A minibinder against a bacterial phosphoglycolate phosphatase

Target sequence: MVKGVLIDYGGTIDTNGLHWGAVLWDSYQKHQVNIDKALFSKAYAFGERSLAIHPIVKPEHSFHDTLVLKTEQQFKFLKENGYPTDDRLIESIASDCNAFAQQTVERAKPVLTSLAQEYPLVLVSNFYGNIHTVLEIFGIAHLFKTIIESAVVGVRKPDPKIYQLGADFLELDPMDCVVIGDSFIKDIVPAKQLGCRAIWLNVTGWEEAKTASDGQWMADAEITEFASVTNEMKKLK

Starting binder sequence: MDVEDLTDEELQEALRMVLEKYDFLDEEFLDEISSSKVLNQFRMFLLIIAARMGKGGSFEEVLEYFLNNPEALIEFIDLFDFS

A model of the two together, with the target as the first chain:
Amino acid sequence: MVKGVLIDYGGTIDTNGLHWGAVLWDSYQKHQVNIDKALFSKAYAFGERSLAIHPIVKPEHSFHDTLVLKTEQQFKFLKENGYPTDDRLIESIASDCNAFAQQTVERAKPVLTSLAQEYPLVLVSNFYGNIHTVLEIFGIAHLFKTIIESAVVGVRKPDPKIYQLGADFLELDPMDCVVIGDSFIKDIVPAKQLGCRAIWLNVTGWEEAKTASDGQWMADAEITEFASVTNEMKKLK
Amino acid sequence: MDVEDLTDEELQEALRMVLEKYDFLDEEFLDEISSSKVLNQFRMFLLIIAARMGKGGSFEEVLEYFLNNPEALIEFIDLFDFS
């Protein structure tokens, strides 16, 4: 019997299954930052590394602030590599992506509220150290019993320990927990390694993950919309 | 060289080649992320890419795939999360 829910945030709740790289790439295209995907991918990687090794994101930063800081690092990379950029677009891209996240979280809120009425929820996320502020501003922090954030606890996905910390907080055996996440490698594999049940939000159609794992680490359910979680939870009972 | 047969040393070298290709090779960073657990996760990612390609598993073929599929490259970078 399922007694608790351990749920991913980034790429699950805030995008309905889209990868944040894809969301940012779409915004670059909307704002006519005319670069190819290979160059974008390098800028994205540089931005993520810069945020990781410099104390750029602070706990009080909103998600909009995070997107501004991230896009600033991406544009810094582009300039340093000979691609002129218009810094006025930083705010435009950040606002566009933040609005996307806000609208997506608004649509997820009834689903999360319904789950929270039946199960204790723990959020489990690789994030920059500011996820509490982000969740407060988006109006969903109160739905979770606690938040396990990689930058705070010092353990990150795909290390199954991060999900174990969530189960430990609820005082539950992992076999009594369901993990919900979008990433096969970061969410589903560690969930199954712990003995959790897993619901995979598989929007991109990563069927190759099943083949590569030779059927090991199969999710207990696959969904293509976050809203389908409530029906899958009824089936897992 | 088939991805599923790579040793930890060969996986670390493959990772170095990817980081060097994209101009963010840092030997201290590479050493920080080259635990056996992380290298096994890197192997799983490479096997997923090889399966996506239909047949292939050489590191060079996987690297070529990254060059032609930016979403897969972004997912590779996200696996290491650089934080």

The site took in a helical face of the target, from Lys37 to Ala52, and neighboring loops bearing His19, Arg156, Pro158, Ile185 and Trp206. The 83-residue binder met it mainly with its third and fifth helices, while an earlier loop reached the target's Lys42, Ala45 and Arg49. Nothing was tested in the laboratory: all structures and effects on binding were computed. Each design was made from, and compared with, the best so far, called the working design.

The first mutation, R52Y, replaced a third-helix arginine that lay against the target's Glu208. The calculation disfavored it, and the variant could not be placed reliably on the target. A flexible, positive side chain probably suited this acidic neighbor better than a neutral ring.

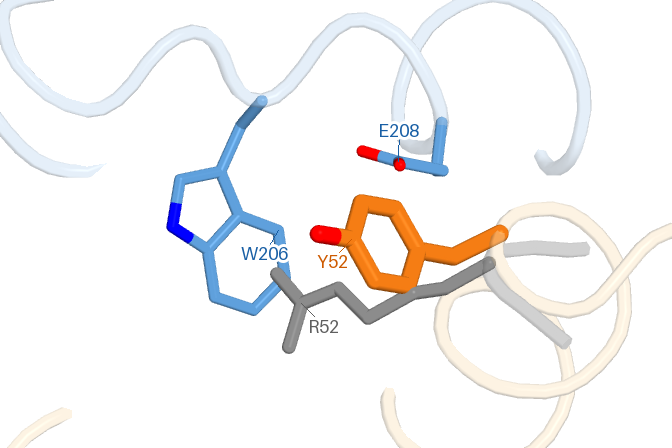
R52Y near the target's Trp206 and Glu208, with the variant laid onto the earlier pose (old side chain gray, new orange, target residues blue). The close-ups each come from a single predicted structure, whose polar contacts are dashed; some don't hold up in repeat predictions, and the text doesn't count them.

I48H changed a third-helix isoleucine that touched the target's Ile185, Trp206, Ala209 and Ala212. The calculation was indifferent, and Ile48 stayed. Histidine kept only the contact with Ile185, which suggested that the others mattered little.

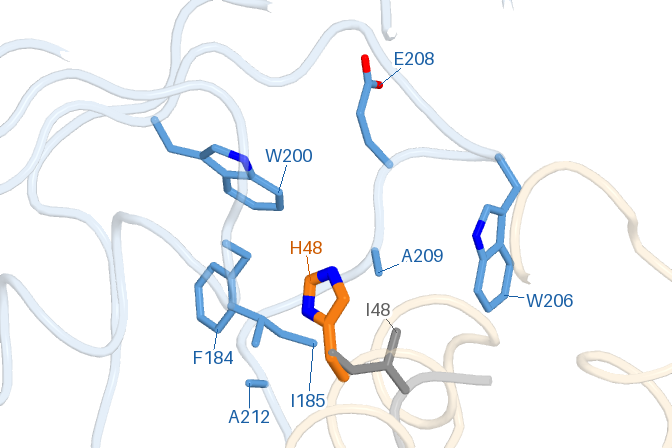
I48H among target residues including Phe184, Ile185 and Trp206.

In the fifth helix, L79V shortened a side chain resting on the target's Pro158 and Ile185. This was favored and became the working design. Valine held both contacts, while the binder's Glu28 gained a salt bridge to the target's Arg49 and its Asp78 reached the target's Lys186. The smaller hydrophobic group may have let the helix settle better.

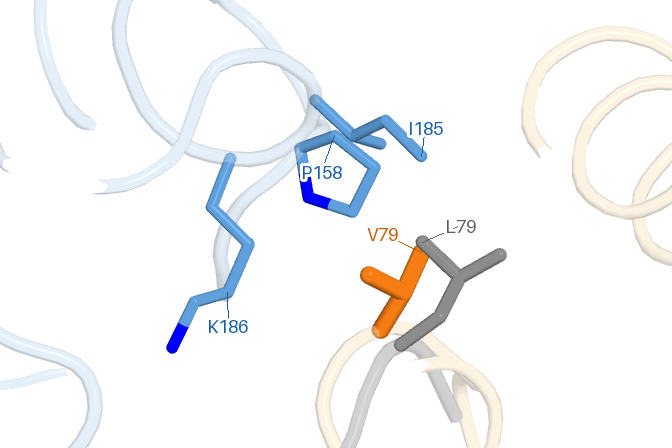
L79V beside the target's Pro158, Ile185 and Lys186.

E71R reversed the charge of a fifth-helix glutamate that formed a salt bridge with the target's Lys37. The calculation strongly disfavored it and gave no trustworthy binding geometry. Attraction to the lysine had presumably become repulsion.

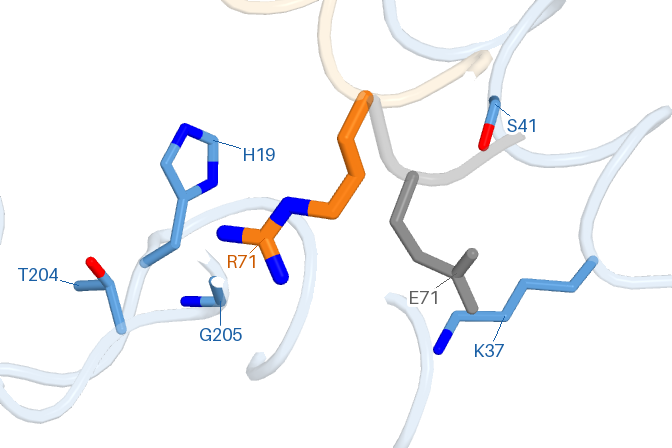
E71R with the target's His19, Lys37 and Ser41.

The next design paired D23E with I74L. Asp23, in a loop, grazed the target's Lys42, and Ile74, in the fifth helix, sat against its Phe40, Ser41 and Tyr44. Conservative as they were, the two mutations were disfavored, and the binder's placement became uncertain. Leucine's different branching may have fitted poorly, but the longer acid could also have been responsible.

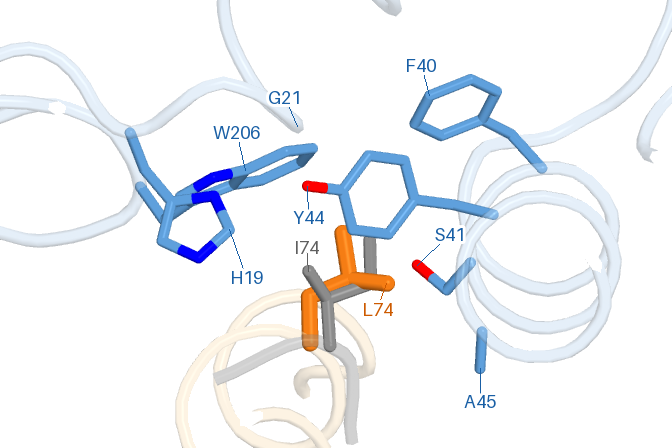
I74L facing the target's Phe40, Ser41 and Tyr44.

A51H and I74K altered that same isoleucine along with a third-helix alanine that brushed the target's Glu208 and Thr211. This pair was heavily disfavored, with no dependable model of the complex. Putting a charge against a largely aromatic patch was a plausible cause, although the histidine's share was unknown.

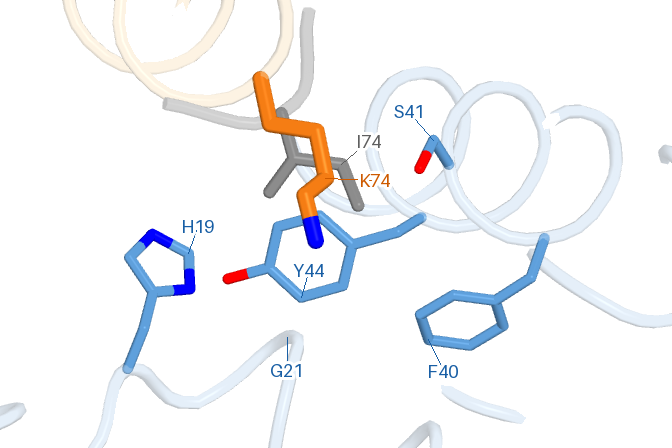
I74K near the target's Phe40, Ser41 and Tyr44.

E75A trimmed a fifth-helix glutamate that leaned on the target's Trp206. The calculation disfavored the alanine and left the binding geometry in doubt. Glutamate's methylene groups can cover part of an indole ring, and a methyl group was perhaps too short to do so.

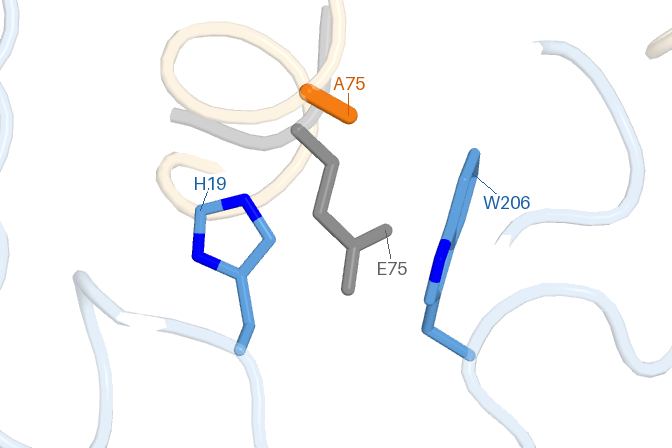
E75A with the target's His19 and Trp206.

A51Y and L73H put rings at two lightly engaged positions: Ala51, by the target's Glu208 and Thr211, and the fifth helix's Leu73, by its Ser41. The design was disfavored. Tyrosine reached the target's Ala209 and Ser213 and histidine hydrogen-bonded to Ser41, while the binder's Asp78 left the target's Lys186. The new contacts gave no clear account of the decline.

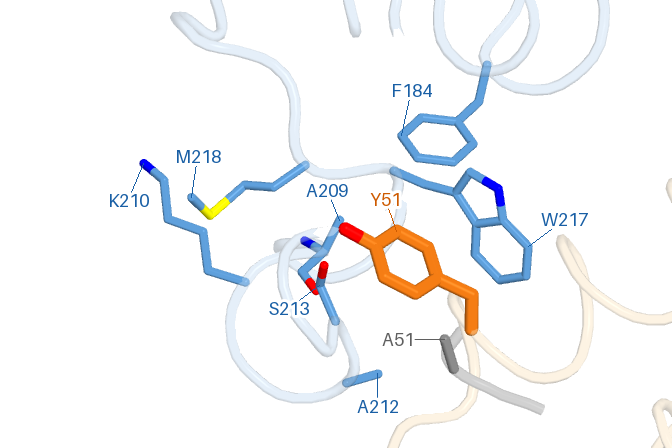
A51Y among target residues including Ala209, Ala212 and Ser213.

L73I, made alone, exchanged the leucine that skimmed the target's Ser41 for its isomer. It was disfavored by the calculation, and no reliable pose emerged. So faint a contact explained little, though branching next to the backbone may have suited this helical position poorly.

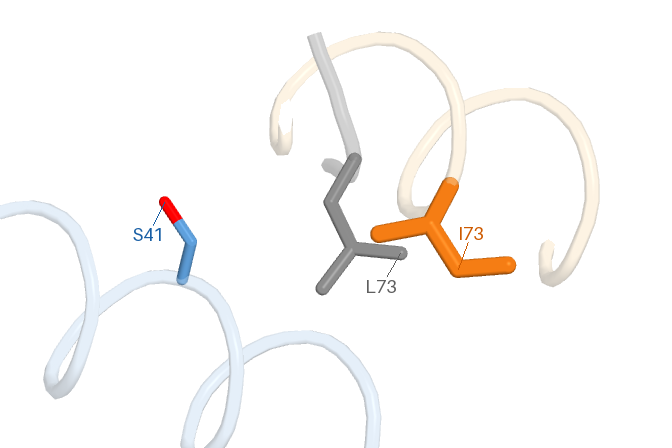
L73I beside the target's Ser41.

D81G removed the side chain of an aspartate in the binder's tail that lay against the target's Arg156. The calculation favored it, and it was carried forward. Glycine only grazed the target's Arg49, Ala52 and Arg156, and the binder's Leu73 settled onto the target's Ser41. The binder's Asp26 and Glu28 lost their salt bridges to Arg49, and its Asp78 lost touch with Lys186. The benefit may have come from a more flexible tail, or from removing an acid that had been near the target's Glu48 in the starting model.

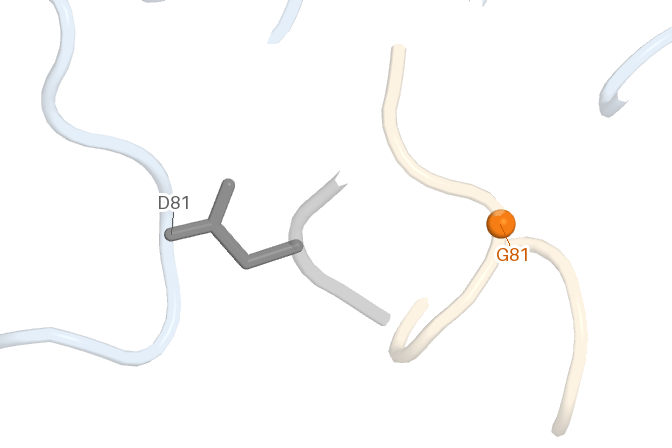
D81G, with the old binder laid onto the new pose and no target residue near enough to draw.

F24V reduced a loop phenylalanine that covered the target's Ala45 and Arg49. The calculation showed no clear preference, so Phe24 remained. Valine touched only Ala45, and the binder's Ile77 gained contact with the target's Tyr44. The ring therefore seemed dispensable.

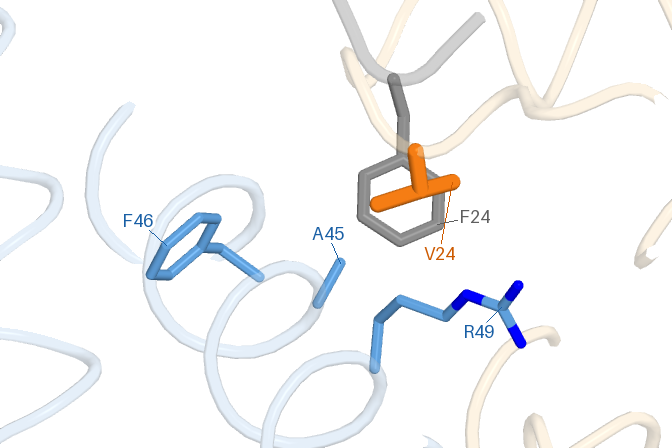
F24V with the target's Ala45, Phe46 and Arg49.

I48H then returned in combination with L73F. By now Ile48 rested on the target's Phe184 and Ile185, and Leu73 on its Ser41, Lys42 and Ala45. The pair was favored and became the working design. Histidine kept both partners, and phenylalanine kept Ser41 and Ala45. The binder's Met44 and Asp78 gained the target's Val189 and Tyr44, respectively, while its Ala51 left Glu208. Since I48H alone had been neutral, a broad nonpolar ring at 73 was the likelier source of the gain, but that earlier comparison had used a different background.

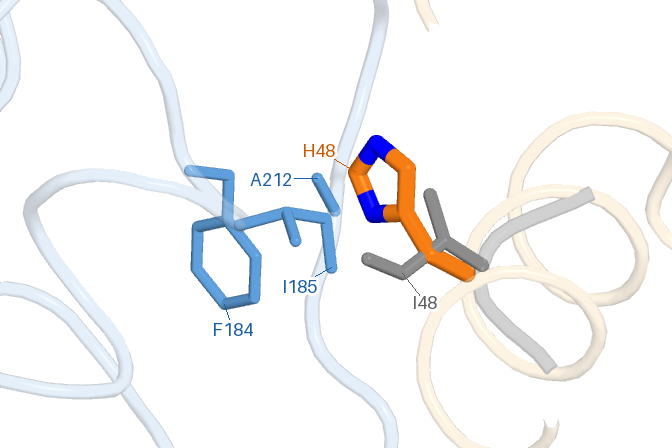
I48H near the target's Phe184, Ile185 and Ala212.

I74F and F82N came next. Ile74 was touching the target's Ser41, Tyr44 and Trp206, and Phe82, in the tail, its Glu48, Ala52, Tyr128 and Arg156. The calculation disfavored this design by a wide margin. Phe74 spread to the target's His19, Gly21 and Phe40, while Asn82 retained only Ala52 and Arg156. The binder's Asp78 traded a hydrogen bond to the target's Tyr44 for a salt bridge to Lys186, and its Pro70 and Glu71 lost their contacts with the target's Ala38 and Lys37. The larger ring may have displaced the helix, or the tail may have missed a nonpolar side chain.

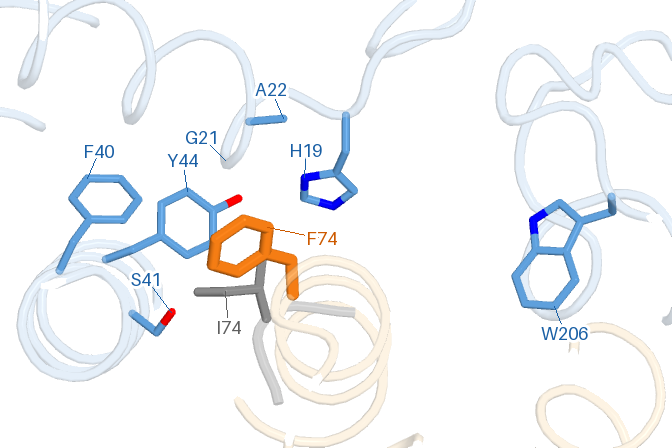
I74F among the target's His19, Gly21, Phe40, Ser41 and Tyr44.

Y22I replaced a first-helix tyrosine that lay along the target's Lys42. It was disfavored. Isoleucine found no lasting partner, and the binder's Asp23 and Glu32 lost salt bridges to the target's Lys42 and Arg49, although Asp78 gained one to Lys186. Tyrosine's reach may have helped to position this edge of the binder.

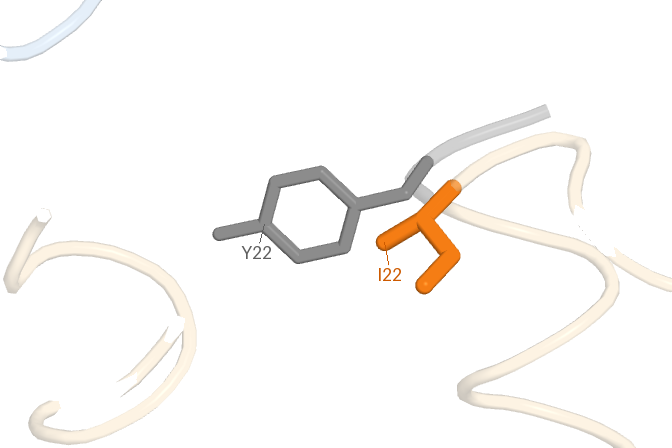
Y22I, with the old binder laid onto the new pose and no target residue within drawing range.

E71D and F82V shortened two side chains. Glu71 paired with the target's Lys37 and touched Trp206 and Glu207, while Phe82 still met Glu48, Ala52, Tyr128 and Arg156. The calculation favored the combination, and both mutations were kept. Aspartate preserved only the salt bridge, valine retained every partner but Tyr128, and the binder's Tyr22 came away from the target's Lys42. A negative charge at 71 and a compact nonpolar group at 82 appeared sufficient, but neither mutation could be credited separately.

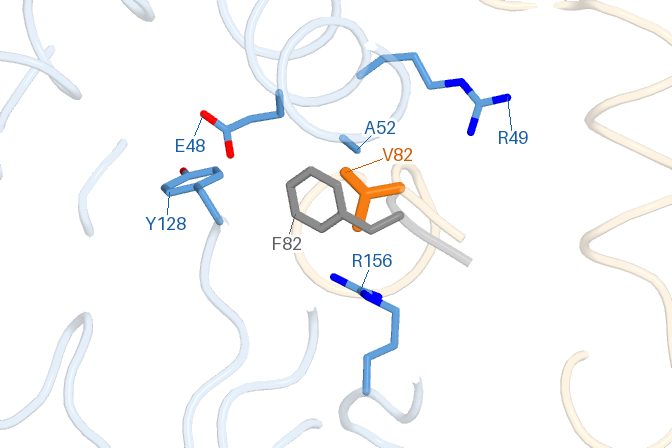
F82V near the target's Glu48, Ala52, Tyr128 and Arg156.

F24D and D78S added one acid and removed another. Phe24 lay over the target's Ala45 and Arg49. Asp78, in the fifth helix, hydrogen-bonded to the target's His19 and Tyr44 and through a backbone bond to Arg156, despite sitting near the like-charged Glu48. The design was strongly disfavored. Asp24 formed a salt bridge with Arg49 and the binder's Tyr22 regained Lys42, but Ser78 held only His19, and the binder's Val82 lost Arg156. Breaking the network around position 78 probably cost more than the new bridge returned, though a charge next to Ala45 may also have hurt.

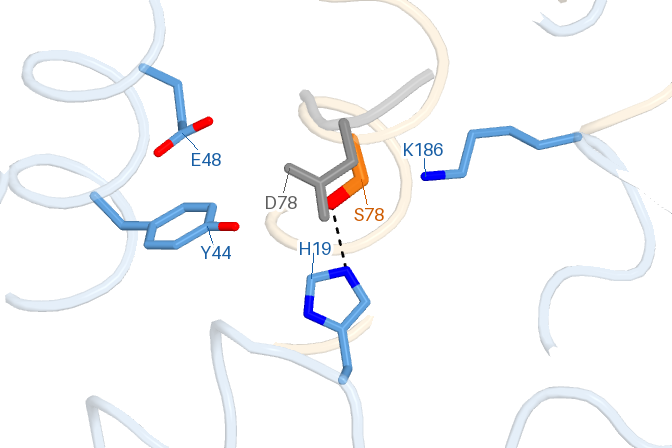
D78S with the target's His19, Tyr44, Glu48 and Lys186.

K55E and S83Q changed a loop lysine with no persistent target contact and the terminal serine, which brushed the target's Arg49 and Arg156. The calculation neither favored nor disfavored them, and they were not adopted. Glu55 stayed clear of the target and Gln83 made the same faint contacts, as might be expected at peripheral positions.

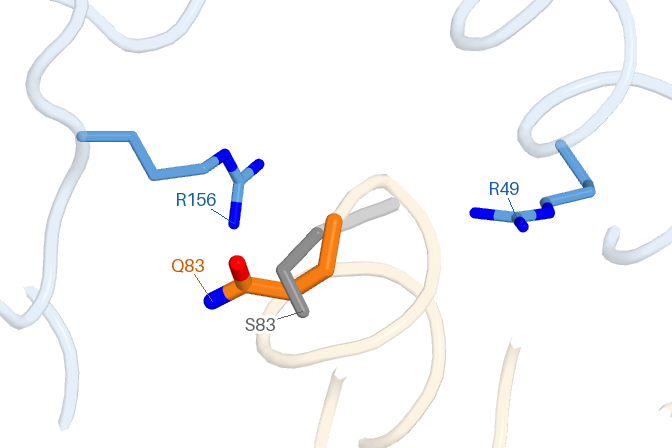
S83Q beside the target's Arg49 and Arg156.

The best design overall carried I48H, E71D, L73F, L79V, D81G and F82V. The calculation favored it greatly over the start and modelled its interface with confidence.

Final binder sequence: MDVEDLTDEELQEALRMVLEKYDFLDEEFLDEISSSKVLNQFRMFLLHIAARMGKGGSFEEVLEYFLNNPDAFIEFIDVFGVS

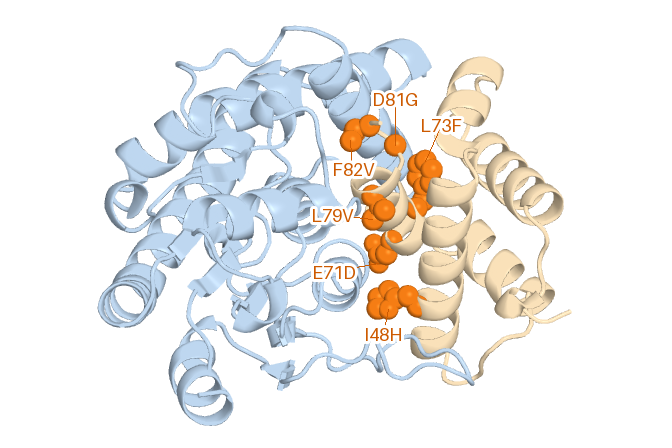
The final complex, with the target pale blue, the binder pale orange and side chains that differ from the start as orange spheres.

The predictions favored a binder anchored by its fifth helix. Against the target's helical face, they favored an acid at binder position 71 for Lys37, phenylalanine at 73 over Ser41 and Ala45, and isoleucine at 74 against Phe40, Ser41 and Tyr44. Toward the target's loops, they favored keeping Glu75, an aspartate at 78 bonded to His19 and Tyr44, and a small hydrophobic residue at 79 on Pro158 and Ile185. The binder's tail did best with glycine at 81 and valine at 82. Around this core, Arg52 and Tyr22 were worth retaining, while position 48 accepted isoleucine or histidine and position 24 phenylalanine or valine.

The clearest things to avoid were a positive charge at 71, alanine at 75, isoleucine at 73 and tyrosine at 52. Every design that replaced Ile74 or Asp78, or put a ring at 51, was also disfavored, although each carried a second mutation, and the support for Asp71, Phe73 and Val82 likewise came from pairs. An added hydrogen bond or salt bridge did not by itself improve predicted binding, and several favored designs had smaller side chains that preserved the central contacts.